# Refining a minibinder against a MarR family regulator

The target is a MarR family DNA-binding transcriptional regulator from Betaproteobacteria, possibly a single domain of it.

Target sequence: MEKRTPPTLDQHLCFKLYSTSLKVTQLYKPILAPLNLTYPQYLVMVVLWQQEGLGIKGLAERLQQDSGSITPLVKRLEAEGYLVRDRDPNDERNRVLTLTDRGRKLRAEGLKVSEKIAEACAITAGDVERLAAGLDKLSSNLG

Starting 67-residue minibinder: SMKLTPETVRRALATLGLWAVIVLLRENERSKDAAVRSLRRRVKAIYESVDDSTDEVQAKILALANQ

A model of the two together, with the target as the first chain:
């Protein structure tokens, strides 16, 4: 008579991913507060610091989120003066996202955020390699 | 415990780009090796540019590592 018990919560891989993600979000809150940015707003800026000129759909694809979730973030960032939604010169029905001078200048503060996060995580370059490889493999398997 | 060298800079860029480079620089911030300290300063100066996009910064760091 063998007693069968499911894995405890601490033994679930999916919970480890979920809970670690929440901890990362909480870590960002006090670091982003002086910039008056939420974590999702910060991620929008990260994408635009790499590549301006995306539409809402392209931005949503980069962030792996629905366009409906992205539009409010973009409106808030536009109201703060970090980006504008311009008409696509080749298709007046499309809007593309470009940074203002203020949005480009905020990049320096974004680099400081990255440094503070790296410090708080106390993670080594070797840890980064192993974790990234594992996450890439899992993500690839999930399609 | 990963030493900052041109090769490990290239590895970091290939792994997770600038984010991985920042981690590598932090791991080596207390190094007394003159070459490590010099490379760290030069890489940090590149990514602290406020006018470059992330892609431009990463390309400049790669070019430095390939010298």
């Amino acid at each position: 008579m063998e007693k069968r018990t499911p894995p405890t919560l601490d033994q679930h891989l999916c919970f480890k991913l979920y809970s670690t993600s929440l901890k990362v979000t909480q870590l960002y809150k006090p670091i982003l507060a002086p910039l008056n940015l939420t974590y999702p707003q910060y991620l929008v800026m990260v994408v635009l610091w790499q590549q301006e000129g995306l539409g809402i759909k392209g931005l949503a694809e980069r962030l792996q989120q629905d366009s409906g979730s992205i539009t409010p973030l973009v409106k808030r960032l536009e109201a703060e003066g970090y980006l504008v939604r311009d008409r696509d010169p080749n298709d007046e029905r499309n809007r593309v996202l470009t940074l203002t001078d203020r949005g480009r200048k905020l990049r320096a503060e974004g680099l400081k955020v990255s440094e503070k996060i790296a410090e708080a995580c106390a993670i080594t370059a070797g840890d980064v390699e192993r974790l990234a490889a594992g996450l890439d493999k899992l993500s690839s398997n999930l399609g | 415990s990963m030493k900052l060298t041109p090769e490990t800079v290239r590895r970091a860029l290939a792994t997770l780009g600038l984010w991985a480079v920042i981690v590598l620089l932090r791991e080596n911030e207390r190094s007394k090796d003159a070459a490590v300290r010099s490379l760290r300063r030069r890489v940090k100066a590149i990514y602290e540019s406020v006018d470059d996009s992330t892609d431009e910064v990463q390309a400049k760091i790669l070019a430095l590592a390939n010298q």

The site was mostly helical, comprising target residues W49 and Q50, a stretch from R107 to E119, a loop bearing I123 and T124, and the helix from A125 to A132. All structures and binding effects here were calculated, not measured. Each variant was built from, and compared with, the working design, the best one up to that point.

## 1. R11→N and D55→Y

R11→N with D55→Y was predicted to be harmful. In the binder's first helix, R11 had formed a salt bridge with target E129, which the shorter, neutral asparagine lost. In helix 4, D55 had hydrogen-bonded to target Q50, whereas tyrosine only grazed it. Either loss could have outweighed the new contacts that binder W19 made with target S114 and V128.

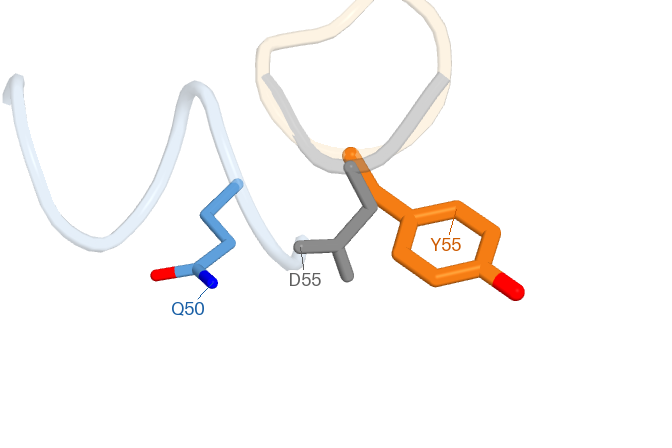
D55→Y beside target Q50, with the old side chain gray, the new one orange and target residues blue. Only one of the repeated predictions is pictured each time, with dashes for its possible hydrogen bonds; only those that persist from model to model count as bonds in the text.

## 2. V23→L and R26→W

Combining V23→L and R26→W in helix 2 was predicted to be very harmful, and the complex could not be modelled reliably. V23 had nestled against target I123, T124 and V128, while R26 had paired with E119. Leucine may have fitted poorly, and tryptophan could not supply arginine's charge.

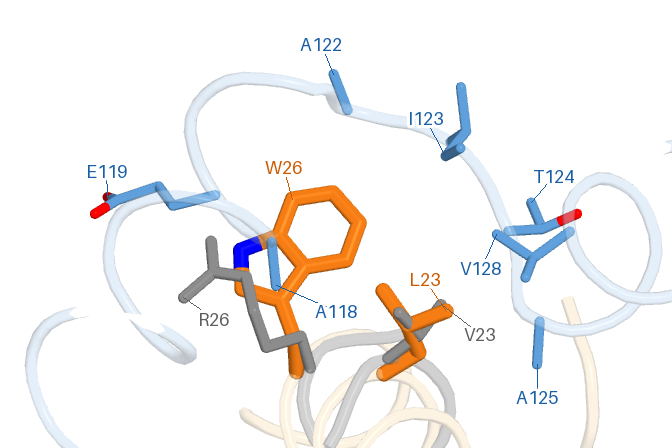
V23→L and R26→W with target A118, E119, I123, T124 and V128.

## 3. V23→I and V50→M

The prediction for V23→I with V50→M was a harmful effect. Isoleucine kept valine's contacts and added target A118 and A125, and the loop methionine settled against A108, which valine had only brushed. However, binder L24 lost A125. The extra bulk may have displaced a neighbour, so added contacts need not mean a better fit.

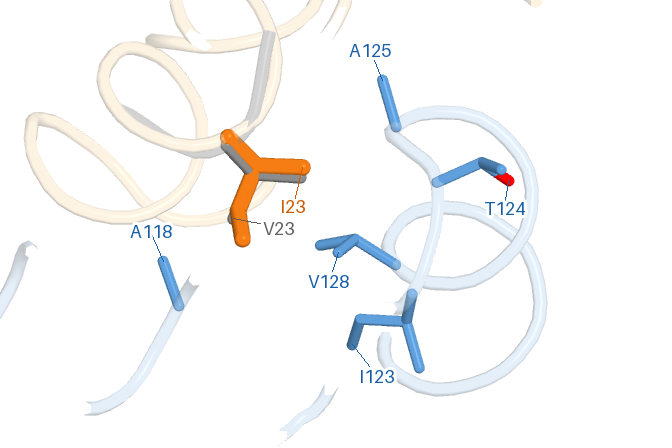
V23→I among target A118, I123, T124, A125 and V128.

## 4. E27→L and V50→L

E27→L and V50→L together were predicted to be severely harmful, leaving the binder's placement uncertain. E27, in helix 2, had rested on target T124 and hydrogen-bonded to the backbone of A125. A leucine side chain cannot make that bond, a plausible cause, although the change at the peripheral V50 may also have mattered.

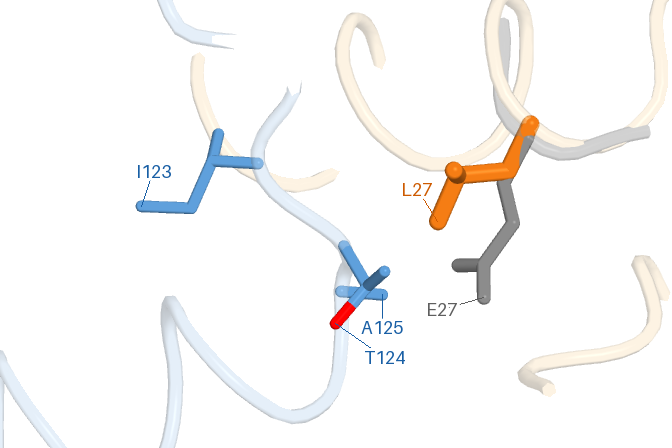
E27→L, superimposed on the working design's pose, near target I123, T124 and A125.

## 5. T15→V and L16→V

Introducing T15→V and L16→V was predicted to be very harmful, with no dependable model of the complex. T15, late in helix 1, had lain against target V128 and E129, and L16, in the following loop, against V128. Valine branches close to the backbone and lacks threonine's hydroxyl, which may have suited this turn poorly.

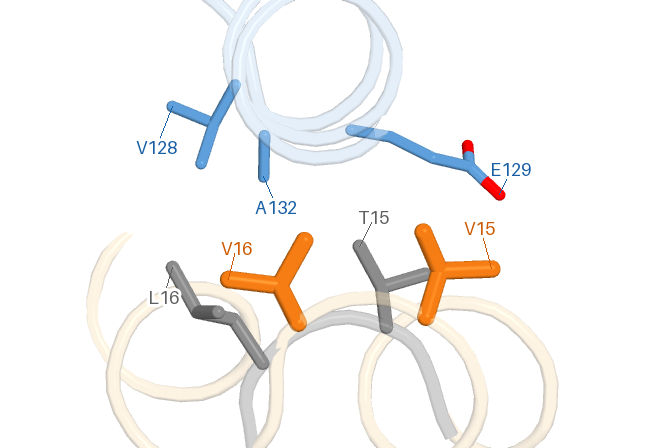
T15→V and L16→V facing target V128, E129 and A132.

## 6. A20→I and I22→S

For A20→I with I22→S, both in helix 2, the predicted effect was strongly harmful, and no binding arrangement was convincing. A20 had skimmed target V128, while I22 had covered S114 and E115. Isoleucine might have crowded the first spot, and serine would have removed nonpolar surface from the second.

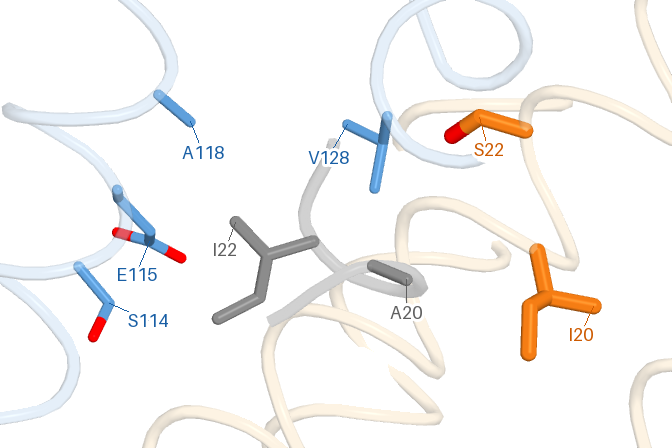
A20→I and I22→S, superimposed on the working design's pose, with target S114, E115, A118 and V128.

## 7. R11→Y and V23→Q

R11→Y plus V23→Q was predicted to be highly harmful and gave no trustworthy docked structure. Tyrosine removed the charge that had paired with target E129. Glutamine put a polar amide where valine had met the nonpolar I123 and V128, probably a costly place to bury one.

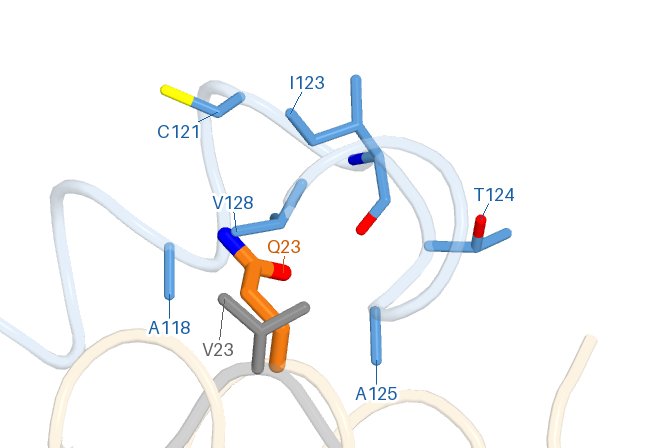
V23→Q with target A118, C121, I123, T124, A125 and V128.

## 8. T15→A and Y47→L

T15→A with Y47→L was predicted to be helpful, and this variant became the working design. Alanine kept the contact with target E129 but gave up V128. In helix 3, leucine traded tyrosine's hydrogen bond to target E115 for nonpolar contact with L111.

Binder W19 gained target I117 and V128, and I22 gained L111, although V23 lost I123. Binder E48 also moved away from the like-charged E115. The smaller side chains may have let the helices seat better, but neither change was tested alone.

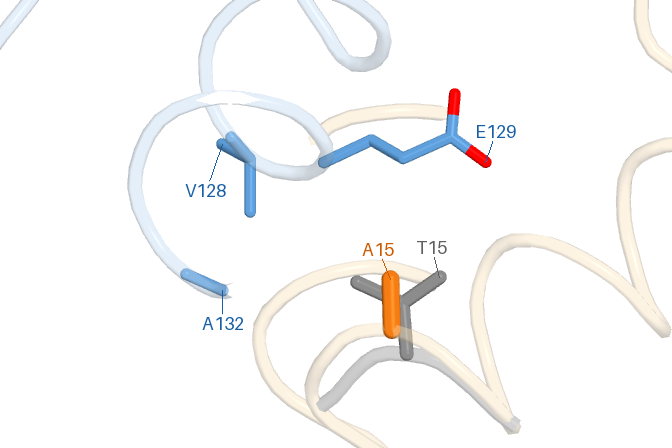
T15→A beside target V128, E129 and A132.

## 9. I22→A and L24→V

Making I22→A and L24→V was predicted to be very harmful; the binder could no longer be placed with confidence. I22 had spanned target L111, S114 and E115, and L24 had touched A125. Shortening both probably stripped too much nonpolar surface from helix 2.

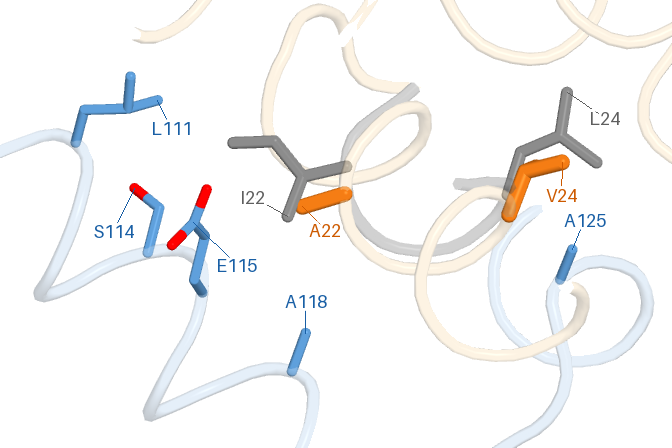
I22→A and L24→V with target L111, S114, E115, A118 and A125.

## 10. L16→A and L18→S

The pair L16→A and L18→S was predicted to be helpful and was carried forward. L16 had leaned on target V128 and A132, whereas alanine just brushed V128. Position 18, in helix 2, made no lasting target contact before or after.

Binder W19 gained a hydrogen bond to the backbone of target S114 but lost I123, which V23 recovered. E48 reached target L111, and I22 left S114. Any benefit may therefore have come indirectly, through repacking.

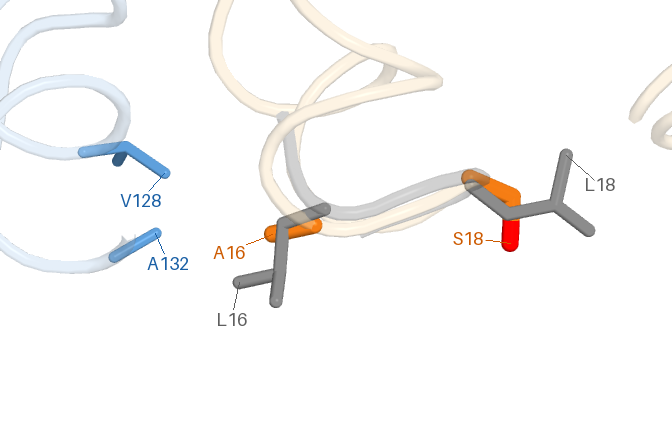
L16→A and L18→S with target V128 and A132.

## 11. A15→G and S53→I

A15→G with S53→I was predicted to be severely harmful, and the modelled complex was unreliable. Glycine removed the methyl group that had met target E129, and it tends to loosen helices. Isoleucine added nonpolar bulk to a loop where serine had only skirted target W49, Q50 and R107. Either could have been responsible.

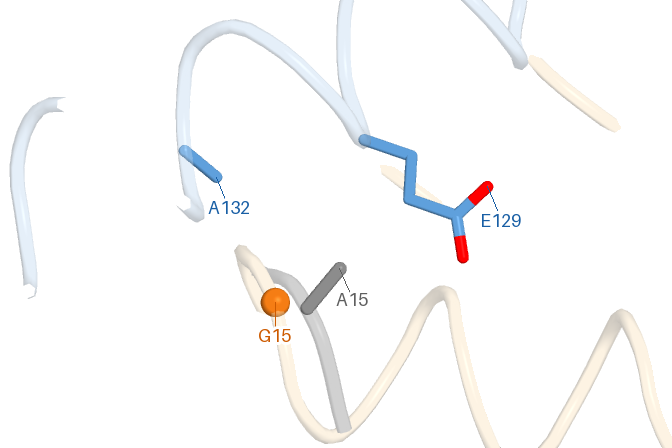
A15→G near target E129 and A132.

## 12. L47→M and S49→N

L47→M and S49→N were predicted to be harmless but brought no clear gain, so the working design stood. Methionine touched target L111 only lightly, as leucine by then did. The loop's hydrogen bond to target R107 survived, consistent with its use of the binder's backbone. Binder V50 gained target A108, while E48 lost L111.

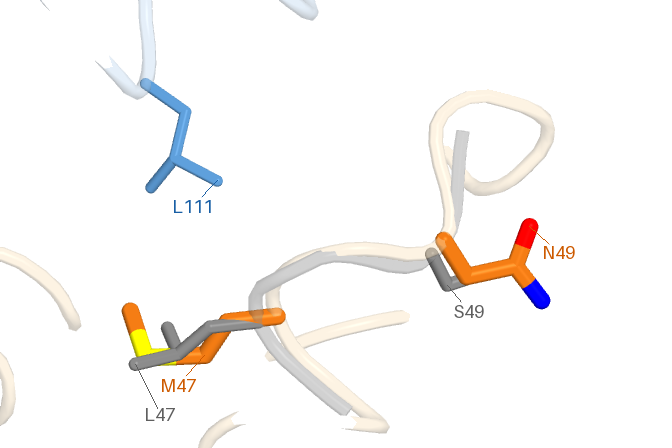
S49→N and L47→M with target L111.

## 13. I22→V and L24→W

A strongly harmful effect was predicted for I22→V with L24→W, which yielded no credible binding arrangement. Valine shortened the side chain lying on target E115, and tryptophan greatly enlarged the one beside A125. Every substitution at these positions had fared badly, suggesting a need for a close fit, though none was isolated.

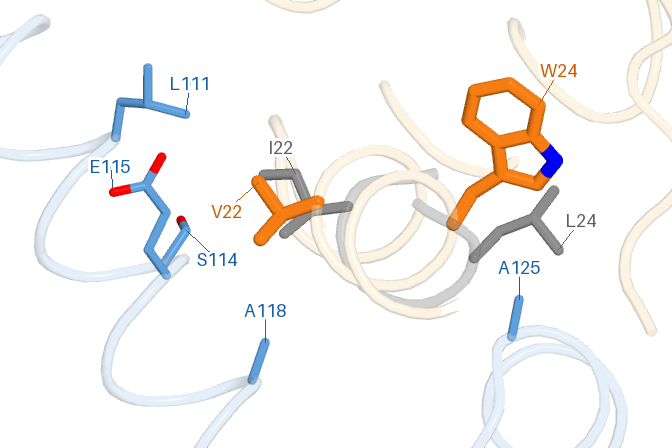
I22→V and L24→W with target L111, S114, E115, A118 and A125.

## 14. W19→F and S53→N

Pairing W19→F with S53→N was predicted to be helpful, and both changes entered the working design. In helix 2, tryptophan had hydrogen-bonded to the backbone of target S114 and touched S114, I117, A118 and V128. Phenylalanine kept only I117 and A118, while asparagine, like serine, skirted W49, Q50 and R107. The contacts did not explain the gain, though a compact nonpolar ring may have fitted more easily.

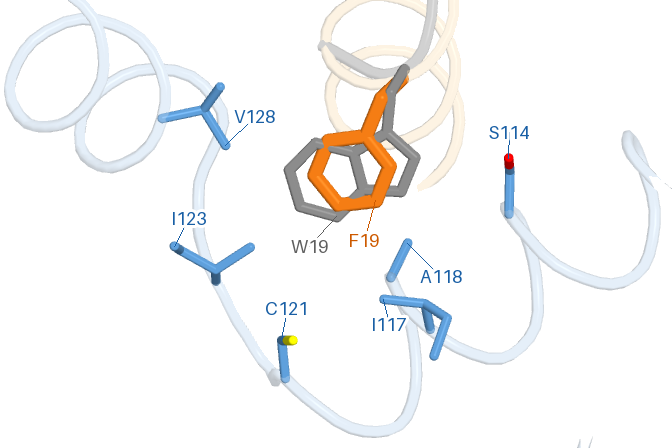
W19→F among target S114, I117, A118, C121, I123 and V128.

## 15. A34→P and D55→N

A34→P with D55→N was predicted to be harmless, with no real advantage, and was not kept. Position 34, in helix 3, stayed clear of the target. Asparagine preserved aspartate's hydrogen bond to target Q50 and added one to its backbone. Hydrogen bonding thus seemed more relevant here than charge.

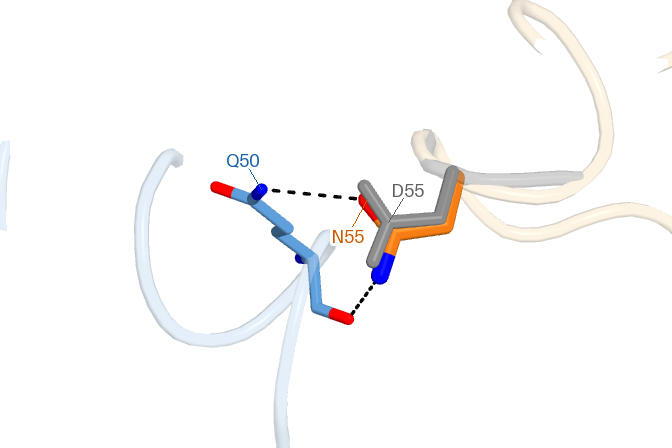
D55→N beside target Q50.

## 16. F19→Y and S49→G

Together, F19→Y and S49→G were predicted to be harmful and were set aside. Tyrosine still met target I117 and A118, and glycine kept the backbone bond to R107, but binder V23 lost I123. The added hydroxyl may have disturbed nonpolar packing, or glycine may have loosened the loop.

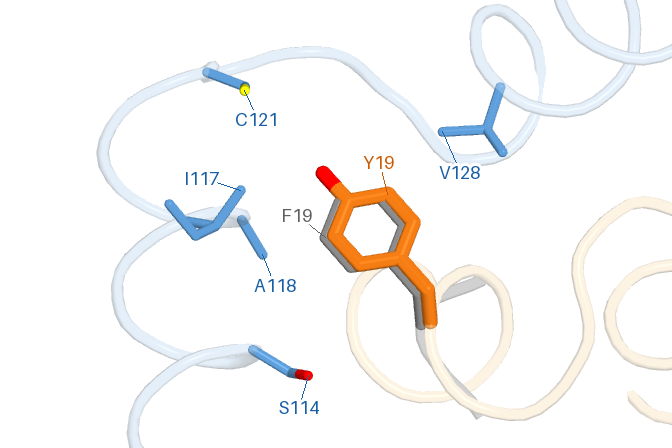
F19→Y with target S114, I117, A118, C121 and V128.

## What this target wants from a binder

The best design was variant 14, carrying T15→A, L16→A, L18→S, W19→F, Y47→L and S53→N. It was predicted to be a large improvement on the start, with a confidently modelled interface.

Final sequence: SMKLTPETVRRALAAAGSFAVIVLLRENERSKDAAVRSLRRRVKAILESVDDNTDEVQAKILALANQ

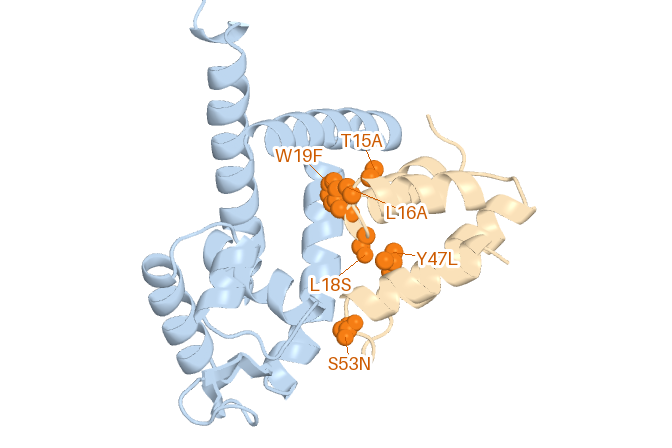
The final complex, with the target pale blue, the binder pale orange and side chains that differ from the start as orange spheres.

Changes always came in pairs, so preferences at single positions remain inferences. The predictions favored a closely fitted nonpolar face on binder helix 2: F19 against target I117 and A118, I22 against L111 and E115, V23 against I123 through A125 and V128, and L24 against A125. Alanine suited binder positions 15 and 16, and leucine or methionine suited 47, near target L111.

Around this face, the predictions favored keeping binder R11 paired with target E129, R26 against A118 and E119, and E27 bonded to the backbone of A125. Further along, the backbones of binder S49 and D52 held target R107, T54 bonded to the backbone of W49, and aspartate or asparagine at 55 engaged Q50. Binder E48 ended up near target E115 again, an unresolved like-charge pairing.

The predictions argued against shrinking binder I22, resizing L24, making V23 larger or polar, and replacing R11, R26 or E27 with uncharged residues. Variants with glycine at 15 or 49, valine at 15 and 16, tyrosine at 19 or 55, isoleucine at 20 or 53, or a larger residue at 50 also fared worse.